# Nanobody swaps against a CENP-V/GFA domain-containing protein

Target, a CENP-V/GFA domain-containing protein from Eurotiales: MSTSQKLQSALPYNGSCHCGFIQYVAVIPLPPVKALSPDQSMPSGARFYNCNCTTCRKMGYFHMRLPDAANQFFVLSPPDLESMSDYRCGSGHVQWLFCPKCGVRCFAAAGPWIKDEISRDLVDKAISPERFEGRERLSVWRMDPAVYLEMKTGYVSINALTIDQDQLHDQSLD

Starting nanobody, numbered sequentially rather than by an antibody scheme: QVQLQESGGGLVQAGGSLRLSCAASGSTISNLFVGWYRQAPGKQREFVAISYDEGTTYAGSVKGRFTISRDNAKNTVYLQMNSLEPEDTAVYYCNVFDFPQIYWGQGTQVTVSA

A model of the two together, with the target as the first chain:
């Protein structure tokens, strides 16, 4: 039985590649949970880990897994998926997406992407108010929440090293 | 703060060519990502081409037929469109990535008749 169900606080955090081309928001339930069990049933906090495989070591990944990525991970820039560089290895089903200019590895994903709009209320603490310009919704790419199911239809792992640090003042993600 | 004005659209027969222009003002674009996107009636806006430093990336559907370029002295970006097909019919938008903002032009209509 989950003892972490009380009072998980999920706040939006801005992340980006070094040059800013890739920008995303992650709604991160904190404090994080330890990755001691493969059971990641809801509700639980974010899980952080290093993977020692050759791919992850050479890419410089510090993985963050969100318990409900379809509702917690949103790509704000670029406005498309094809302009990012897409590295595939192994079985080829996971997109290791990165900035074509600065090379920073931001996230890895597989599954049912959709273009959608999200409420500013989900992200207003991570994004400067002037970006909204009176709009209540933002265009994003996200996993389709109607069909996304981790380990069956989808996968998202965020490189936590790409989370912008100024939004972590009250809570450590390290 | 960046303002973008597209021009060069129009009606062309299949197999023909067009060159789109996008003049930028309010900021220098030489060190920025600049791109072209398009939206056909009833479809979502889709990626066409992007230019960054010395690199370019093209959507698979236009690679080999379209060329993005820019003239930094004129603060202008171009899209040369060759071997046009009816499926290329859309409103074409240029954009500039001045992070965290993305600035868009008003669009220019391209219509390719069979």
């Amino acid at each position: 039985m989950s003892t972490s169900q009380k009072l998980q606080s999920a706040l939006p955090y801005n992340g980006s590649c070094h040059c800013g081309f890739i920008q995303y928001v992650a709604v991160i339930p904190l404090p994080p949970v330890k990755a001691l069990s493969p059971d990641q049933s809801m509700p639980s906090g974010a899980r952080f880990y290093n993977c020692n495989c050759t791919t992850c070591r050479k890419m410089g990944y510090f993985h963050m897994r969100l318990p409900d990525a379809a509702n917690q991970f949103f790509v704000l820039s670029p406005p498309d998926l094809e302009s990012m560089s897409d590295y595939r290895c192994g079985s080829g089903h996971v997109q290791w997406l990165f900035c074509p200019k600065c090379g920073v590895r931001c996230f890895a994903a597989a599954g049912p992407w959709i273009k959608d709009e999200i409420s500013r209320d989900l992200v207003d603490k991570a994004i400067s108010p002037e970006r909204f310009e009176g709009r209540e919704r933002l265009s994003v790419w996200r996993m389709d929440p109607a069909v996304y199911l981790e380990m069956k239809t989808g996968y998202v792992s965020i490189n936590a090293l790409t989370i912008d640090q100024d939004q972590l003042h009250d809570q450590s993600l390290d | 703060q960046v303002q973008l004005q597209e021009s060069g659209g129009g009606l062309v027969q299949a197999g023909g060519s067009l060159r789109l222009s996008c003049a930028a003002s309010g900021s220098t674009i030489s060190n920025l990502f600049v791109g072209w996107y398009r939206q056909a009636p009833g479809k979502q806006r889709e990626f066409v081409a992007i230019s960054y430093d010395e690199g370019t990336t093209y959507a698979g559907s236009v690679k080999g037929r379209f060329t993005i370029s820019r003239d930094n002295a004129k603060n202008t970006v171009y899209l040369q469109m060759n071997s046009l097909e009816p499926e290329d019919t859309a409103v074409y938008y240029c954009n500039v990535f001045d992070f965290p903002q993305i600035y868009w032009g008003q669009g220019t209509q391209v219509t390719v008749s069979a």

All structures and outcomes here are computed predictions, and none comes from a binding experiment.

## Trial 1: Y52→F

Problem: What does Y52→F in the binder's CDR2 do to the starting design?

Solution: It ranks far worse, so the starting design remains the reference. Y52 lies against target P100 and K101, but the variant cannot be placed reliably. Phenylalanine lacks only the hydroxyl, which suggests that this group matters, although the contacts do not show why.

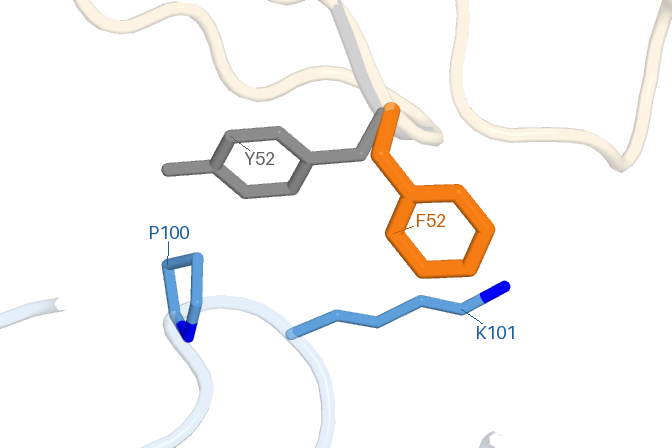
Y52→F laid onto the earlier pose by target P100 and K101, with the old side chain gray, the new one orange and target residues blue. Each close-up shows one of several predicted models, with close polar atoms joined by dashes; the text follows the consensus of the predictions, so the two can differ.

## Trial 2: I102→S

Problem: How does the binder fare with I102→S in CDR3?

Solution: The design ranks far worse and is dropped. I102 only grazes target S77 and P79, yet with serine no dependable complex emerges. A side chain this short may leave too little surface to meet the target's proline.

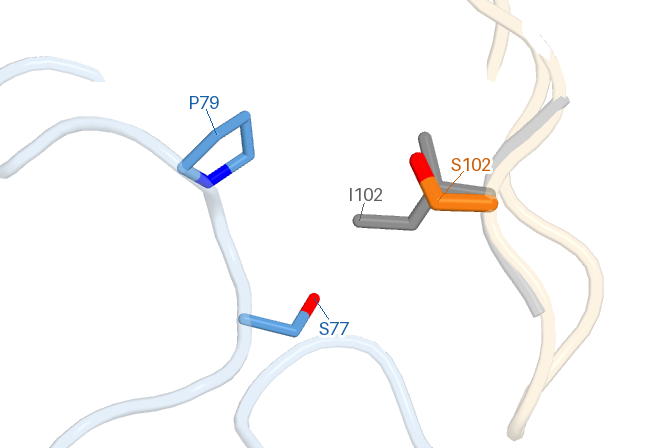
I102→S laid onto the earlier pose, near target S77 and P79.

## Trial 3: I102→H

Problem: What happens with I102→H at the same position?

Solution: This swap ranks better and becomes the reference. Where isoleucine made glancing contact, H102 hydrogen-bonds to target S77 and rests against P79. A flat ring with polar nitrogens plausibly suits a proline beside a serine.

The surroundings shift too. Binder F47 and P100 gain backbone hydrogen bonds with target D80 and Q23, respectively. Binder F97 trades target P78 for G20, and binder Y37 loses its contact and hydrogen bond with target D80.

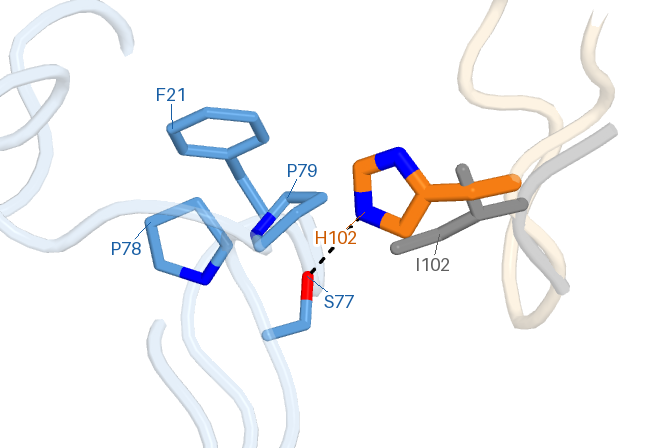
I102→H with target F21, S77, P78 and P79.

## Trial 4: F99→Y

Problem: How does F99→Y in CDR3 compare with the reference?

Solution: Tyrosine ranks better and is carried forward. Binder F99 sits against target G20 and Q23, whereas Y99 keeps the G20 contact and hydrogen-bonds to target R131. The hydroxyl may suit this partly polar spot better than a wholly nonpolar ring does.

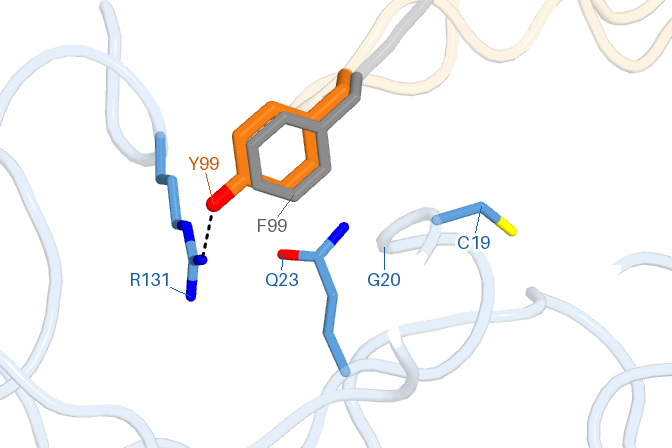
F99→Y with target C19, G20, Q23 and R131.

## Trial 5: Y99→N

Problem: What comes of Y99→N?

Solution: The ranking is about the same, and the reference keeps Y99. Asparagine only brushes target C19, G20 and Q23, without the hydrogen bond to R131. Framework Q44 also loses touch with target K115. Neither the ring nor that bond appears essential when position 99 holds a small polar residue.

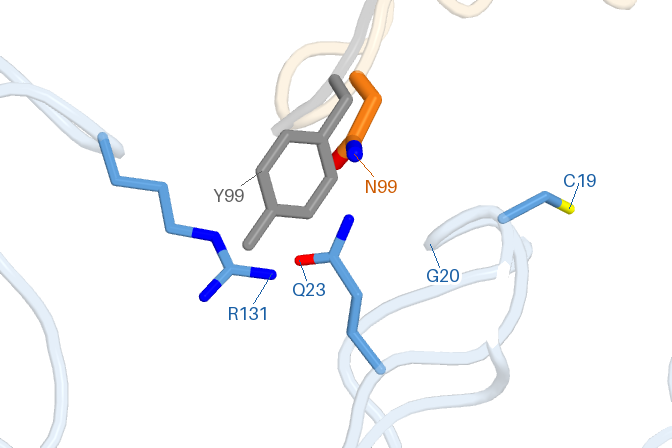
Y99→N with target C19, G20, Q23 and R131.

## Trial 6: N31→Q

Problem: Does N31→Q in CDR1 change how the design ranks?

Solution: It ranks about level with the reference and is not kept. Binder N31 has a backbone hydrogen bond with target K101, while the longer Q31 makes only faint contact there. That bond seems to contribute little.

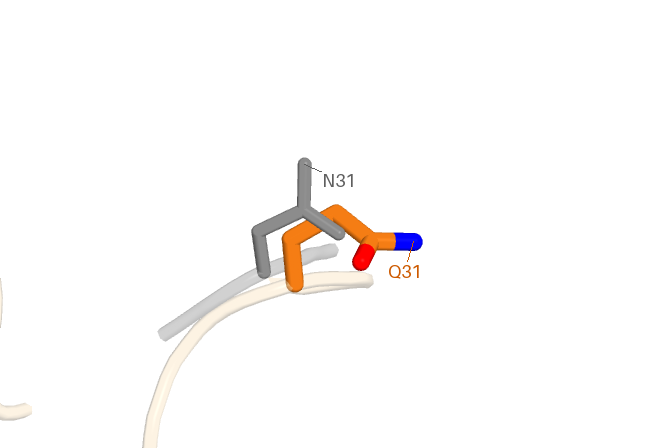
N31→Q, with no target residue close enough to be drawn.

## Trial 7: D98→E + H102→A

Problem: What is the effect of D98→E + H102→A, both in CDR3?

Solution: Together they rank far worse, and both are discarded. The variant has no trustworthy placement on the target. Binder D98 has no lasting target contact in the reference, whereas H102 engages target S77 and P79, and alanine can replace neither its hydrogen bond nor its ring. H102→A is the likelier cause, echoing serine at this position, but the pair does not isolate it.

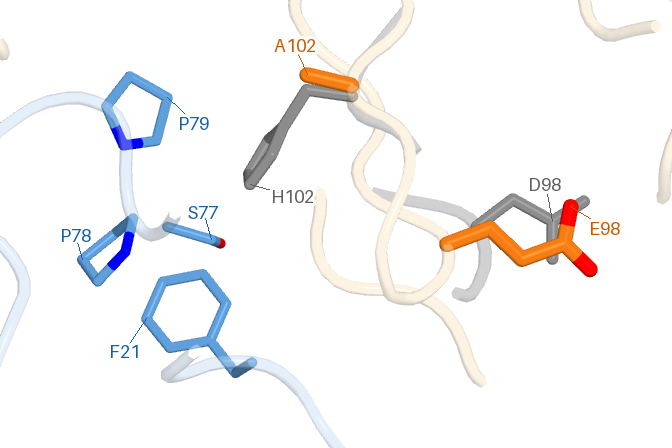
D98→E + H102→A laid onto the earlier pose, with target F21, S77, P78 and P79.

## Trial 8: I50→L + Y99→S

Problem: Where does the design stand with I50→L in CDR2 + Y99→S in CDR3?

Solution: The pair leaves the ranking essentially unchanged, so the reference stays. Binder I50 touches target F21 and S83, and leucine retains only the nonpolar contact with F21. S99 gives up tyrosine's contacts with target G20 and R131 and just skims C19. Both swaps appear tolerated, though opposing effects could be cancelling.

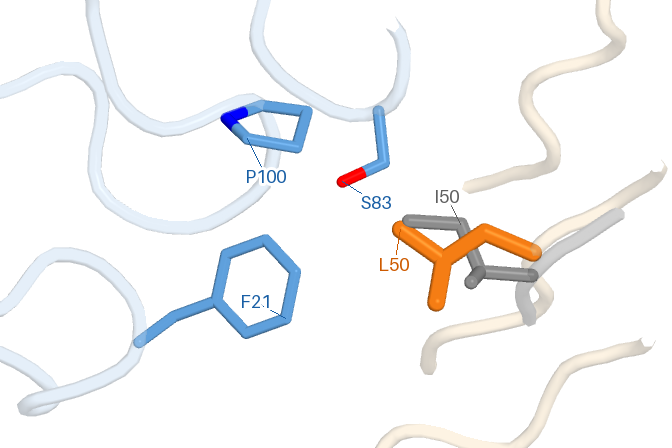
I50→L with target F21, S83 and P100.

## Trial 9: D53→M

Problem: How does D53→M in CDR2 turn out?

Solution: Methionine ranks far worse and is set aside. Binder D53 lies against target K101 and forms a salt bridge with it, while the variant yields no convincing complex. An uncharged side chain cannot pair with the lysine's positive charge, which probably explains the drop.

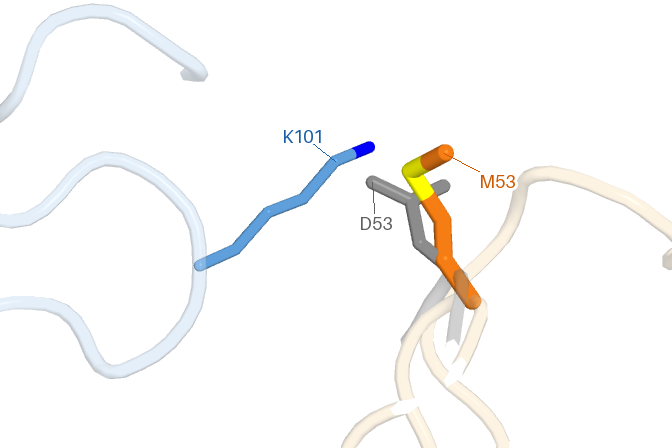
D53→M with target K101.

## Trial 10: Y99→P

Problem: What does the design make of Y99→P?

Solution: With proline it ranks far worse, and Y99 stays. The modelled complex becomes too uncertain to assign contacts. Losing tyrosine's contacts with target G20 and R131 is an unlikely explanation, since asparagine and serine manage without them. More probably, proline restricts the backbone just before the binder's own P100 and distorts CDR3.

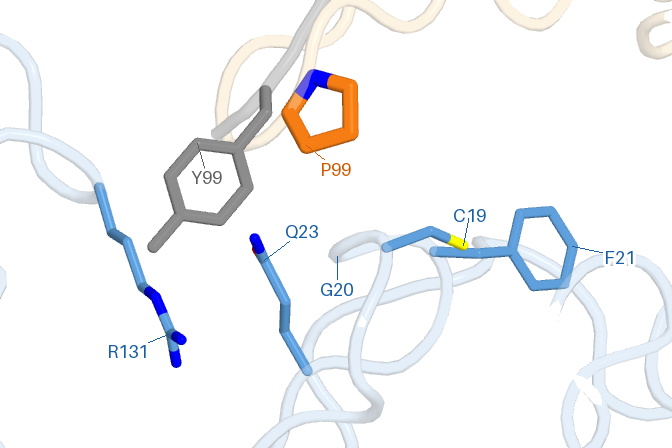
Y99→P with target C19, G20, F21, Q23 and R131.

## Trial 11: F97→L + Y99→K

Problem: How do F97→L + Y99→K in CDR3 compare with the reference?

Solution: This combination ranks worse and is not adopted. Binder F97 covers target G20 and F21, but leucine reaches only F21. K99 still meets target G20 without bonding to R131, and binder N31 loses its backbone hydrogen bond with target K101. Reduced coverage at 97 could be responsible, as could a positive charge near the target's arginine. The trial cannot separate them.

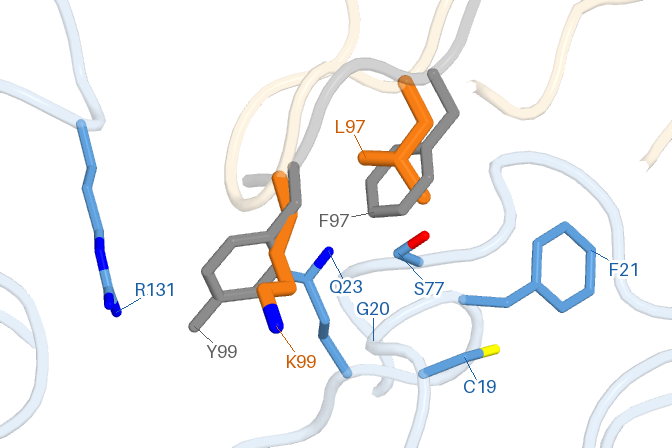
F97→L + Y99→K with target C19, G20, F21, Q23, S77 and R131.

## Trial 12: F33→Y

Problem: What follows from F33→Y in CDR1?

Solution: The variant ranks far worse, leaving F33 in place. Both rings sit against target C19, F21 and K101, and the only bond lost is the seemingly minor one from binder N31 to target K101. The contacts do not account for so large a drop. One possibility is that a hydroxyl fits poorly in this largely nonpolar site.

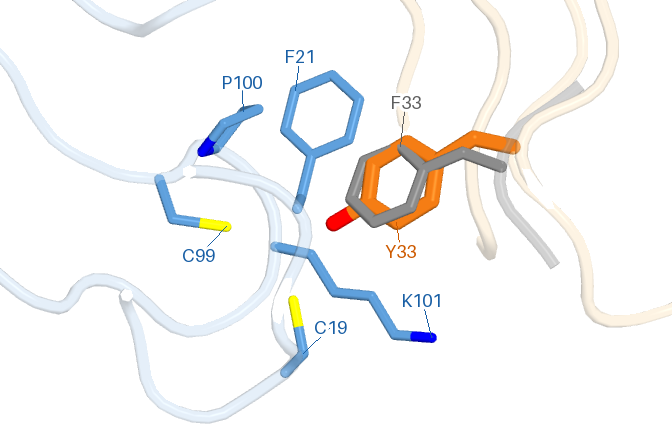
F33→Y with target C19, F21, C99, P100 and K101.

## Trial 13: S30→I + D98→E

Problem: What do S30→I in CDR1 + D98→E in CDR3 do together?

Solution: They rank much like the reference, and neither is kept. Neither position holds a persistent target contact before or after, though binder P100 gains one with target E130. Glutamate appears acceptable at 98, which strengthens the suspicion that H102→A caused the drop in trial 7.

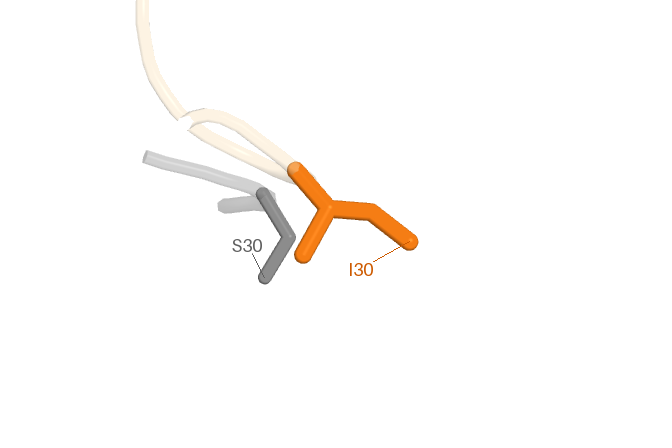
S30→I, with no target residue near enough to be drawn.

## Trial 14: I50→N

Problem: How is the ranking affected by I50→N in CDR2?

Solution: The design ranks far worse, so I50 remains. Isoleucine leans on target F21 and S83, whereas asparagine leaves the binder without a well-defined position. Given that leucine is tolerated, the likely requirement is a hydrophobic side chain against the F21 ring, which a polar amide cannot supply.

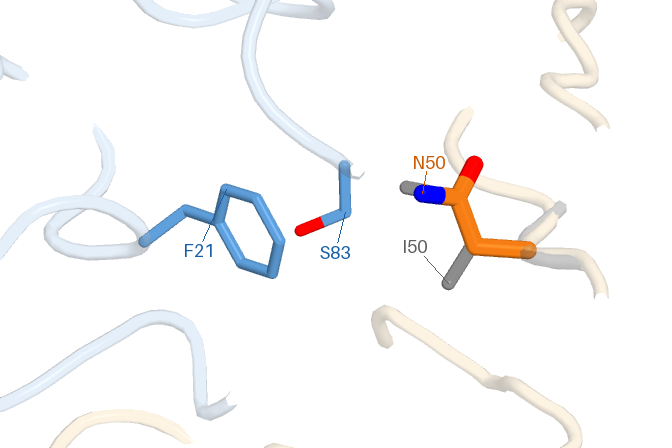
I50→N laid onto the earlier pose, beside target F21 and S83.

## Trial 15: F33→N

Problem: What is the result of F33→N in CDR1?

Solution: Asparagine ranks far worse and is not retained. Binder F33 spans target C19, F21 and K101, but no credible arrangement is found for the variant. The smaller, polar side chain presumably cannot cover that surface. As with tyrosine, polarity at position 33 seems unwelcome.

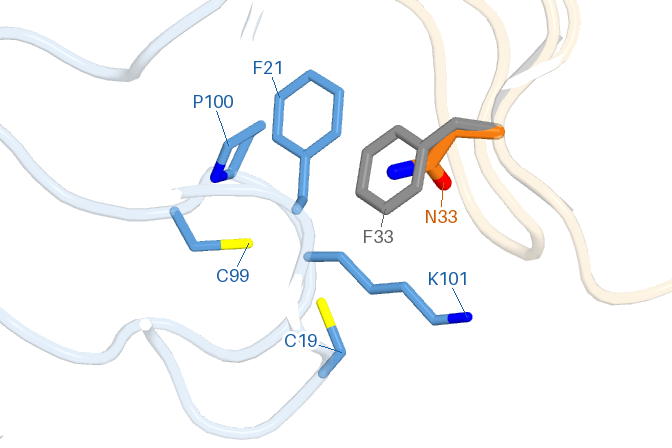
F33→N laid onto the earlier pose, with target C19, F21, C99, P100 and K101.

## Trial 16: I50→L + Q101→L

Problem: How does the binder fare with I50→L in CDR2 + Q101→L in CDR3?

Solution: The pair ranks better, and both swaps enter the reference. L50 again keeps target F21 and lets go of S83. Binder Q101 hydrogen-bonds to the backbone of target E130, whereas L101 lies against target R131 and E133, whose charged side chains have nonpolar stems that a leucine can cover. Binder N31 loses its backbone bond with target K101.

Because I50→L brought no gain alongside Y99→S, Q101→L is the more plausible source of the improvement, but neither swap is tested alone.

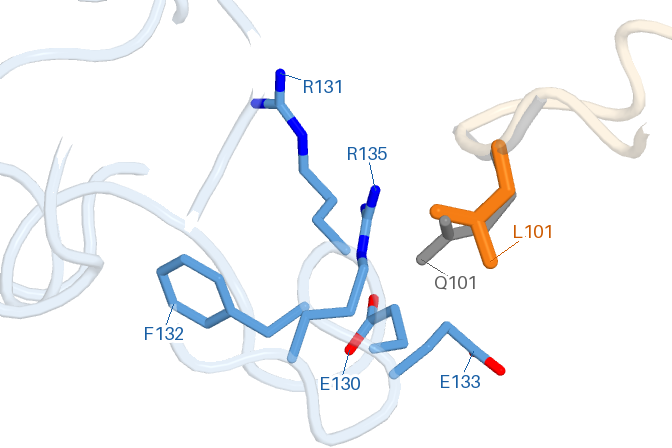
Q101→L with target E130, R131, F132, E133 and R135.

## Trial 17: F33→K

Problem: What happens with F33→K in CDR1?

Solution: Lysine ranks far worse, and the reference is unchanged. The ring that meets target C19, F21 and K101 is gone, and the binder's placement becomes unreliable. A positive charge is probably ill suited both to the nonpolar residues and to the target's own lysine. Every replacement tried at 33 adds polarity or charge, and each fares badly.

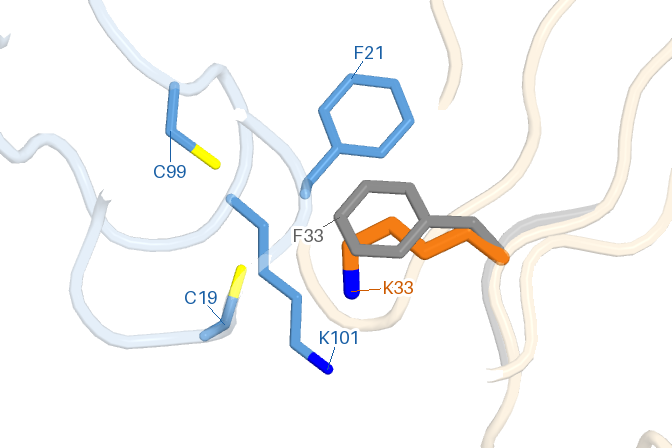
F33→K laid onto the earlier pose, with target C19, F21, C99 and K101.

## Trial 18: D53→Q + L101→N

Problem: What is the outcome of D53→Q in CDR2 + L101→N in CDR3?

Solution: The design ranks far worse, and neither swap is kept. No well-supported complex is predicted. Glutamine lacks the charge for binder D53's salt bridge with target K101, and asparagine lacks the nonpolar surface that binder L101 offers target R131 and E133. The result with D53→M suggests that losing the charge could suffice, so the cost of L101→N is unknown.

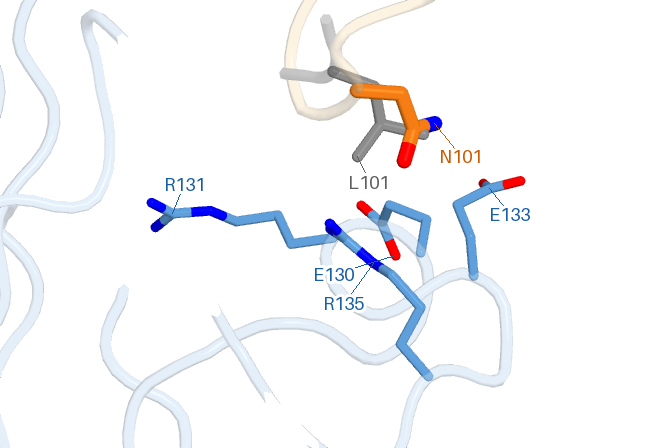
L101→N laid onto the earlier pose, with target E130, R131, E133 and R135.

## The final design

The best design overall is the reference from trial 16, carrying I50→L + F99→Y + Q101→L + I102→H. It ranks far better than the start, and its interface is predicted with confidence.

Final sequence: QVQLQESGGGLVQAGGSLRLSCAASGSTISNLFVGWYRQAPGKQREFVALSYDEGTTYAGSVKGRFTISRDNAKNTVYLQMNSLEPEDTAVYYCNVFDYPLHYWGQGTQVTVSA

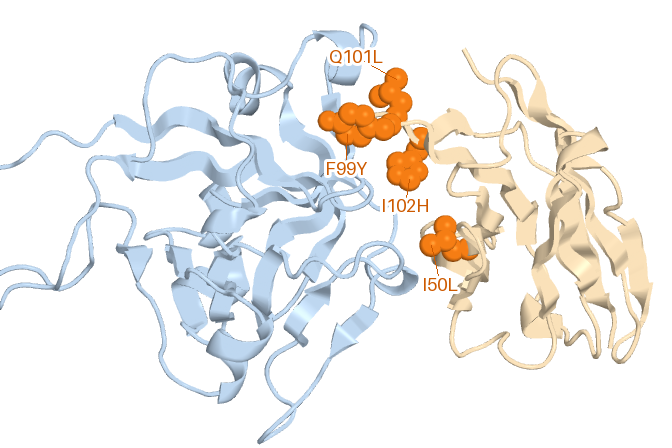
The whole final complex, with the target pale blue, the binder pale orange and side chains that differ from the start as orange spheres.

## What this target wants from a binder

The predictions favor nonpolar cover for the target's C19–F21 loop, supplied by binder F33, L50 and F97. Position 33 does best as phenylalanine, while position 50 appears to accept leucine or isoleucine. Around target P100 and K101, they favor tyrosine at binder 52 and a negative charge at binder 53.

In CDR3, the favored residue at 102 is histidine, which meets both target S77 and P79. Leucine at 101 probably helps by covering target R131 and E133. Position 99 is more forgiving: tyrosine outranks phenylalanine, but small polar residues do about as well, and the final Y99 touches target G20 without its earlier bond to R131. Binder P100, Y37, F47, G60 and W104 also contact the target, but their preferences are untested.

The predictions argue against polar or charged replacements at binder 33, asparagine at 50, removing the hydroxyl at 52 or the charge at 53, proline at 99, and very small side chains at 102.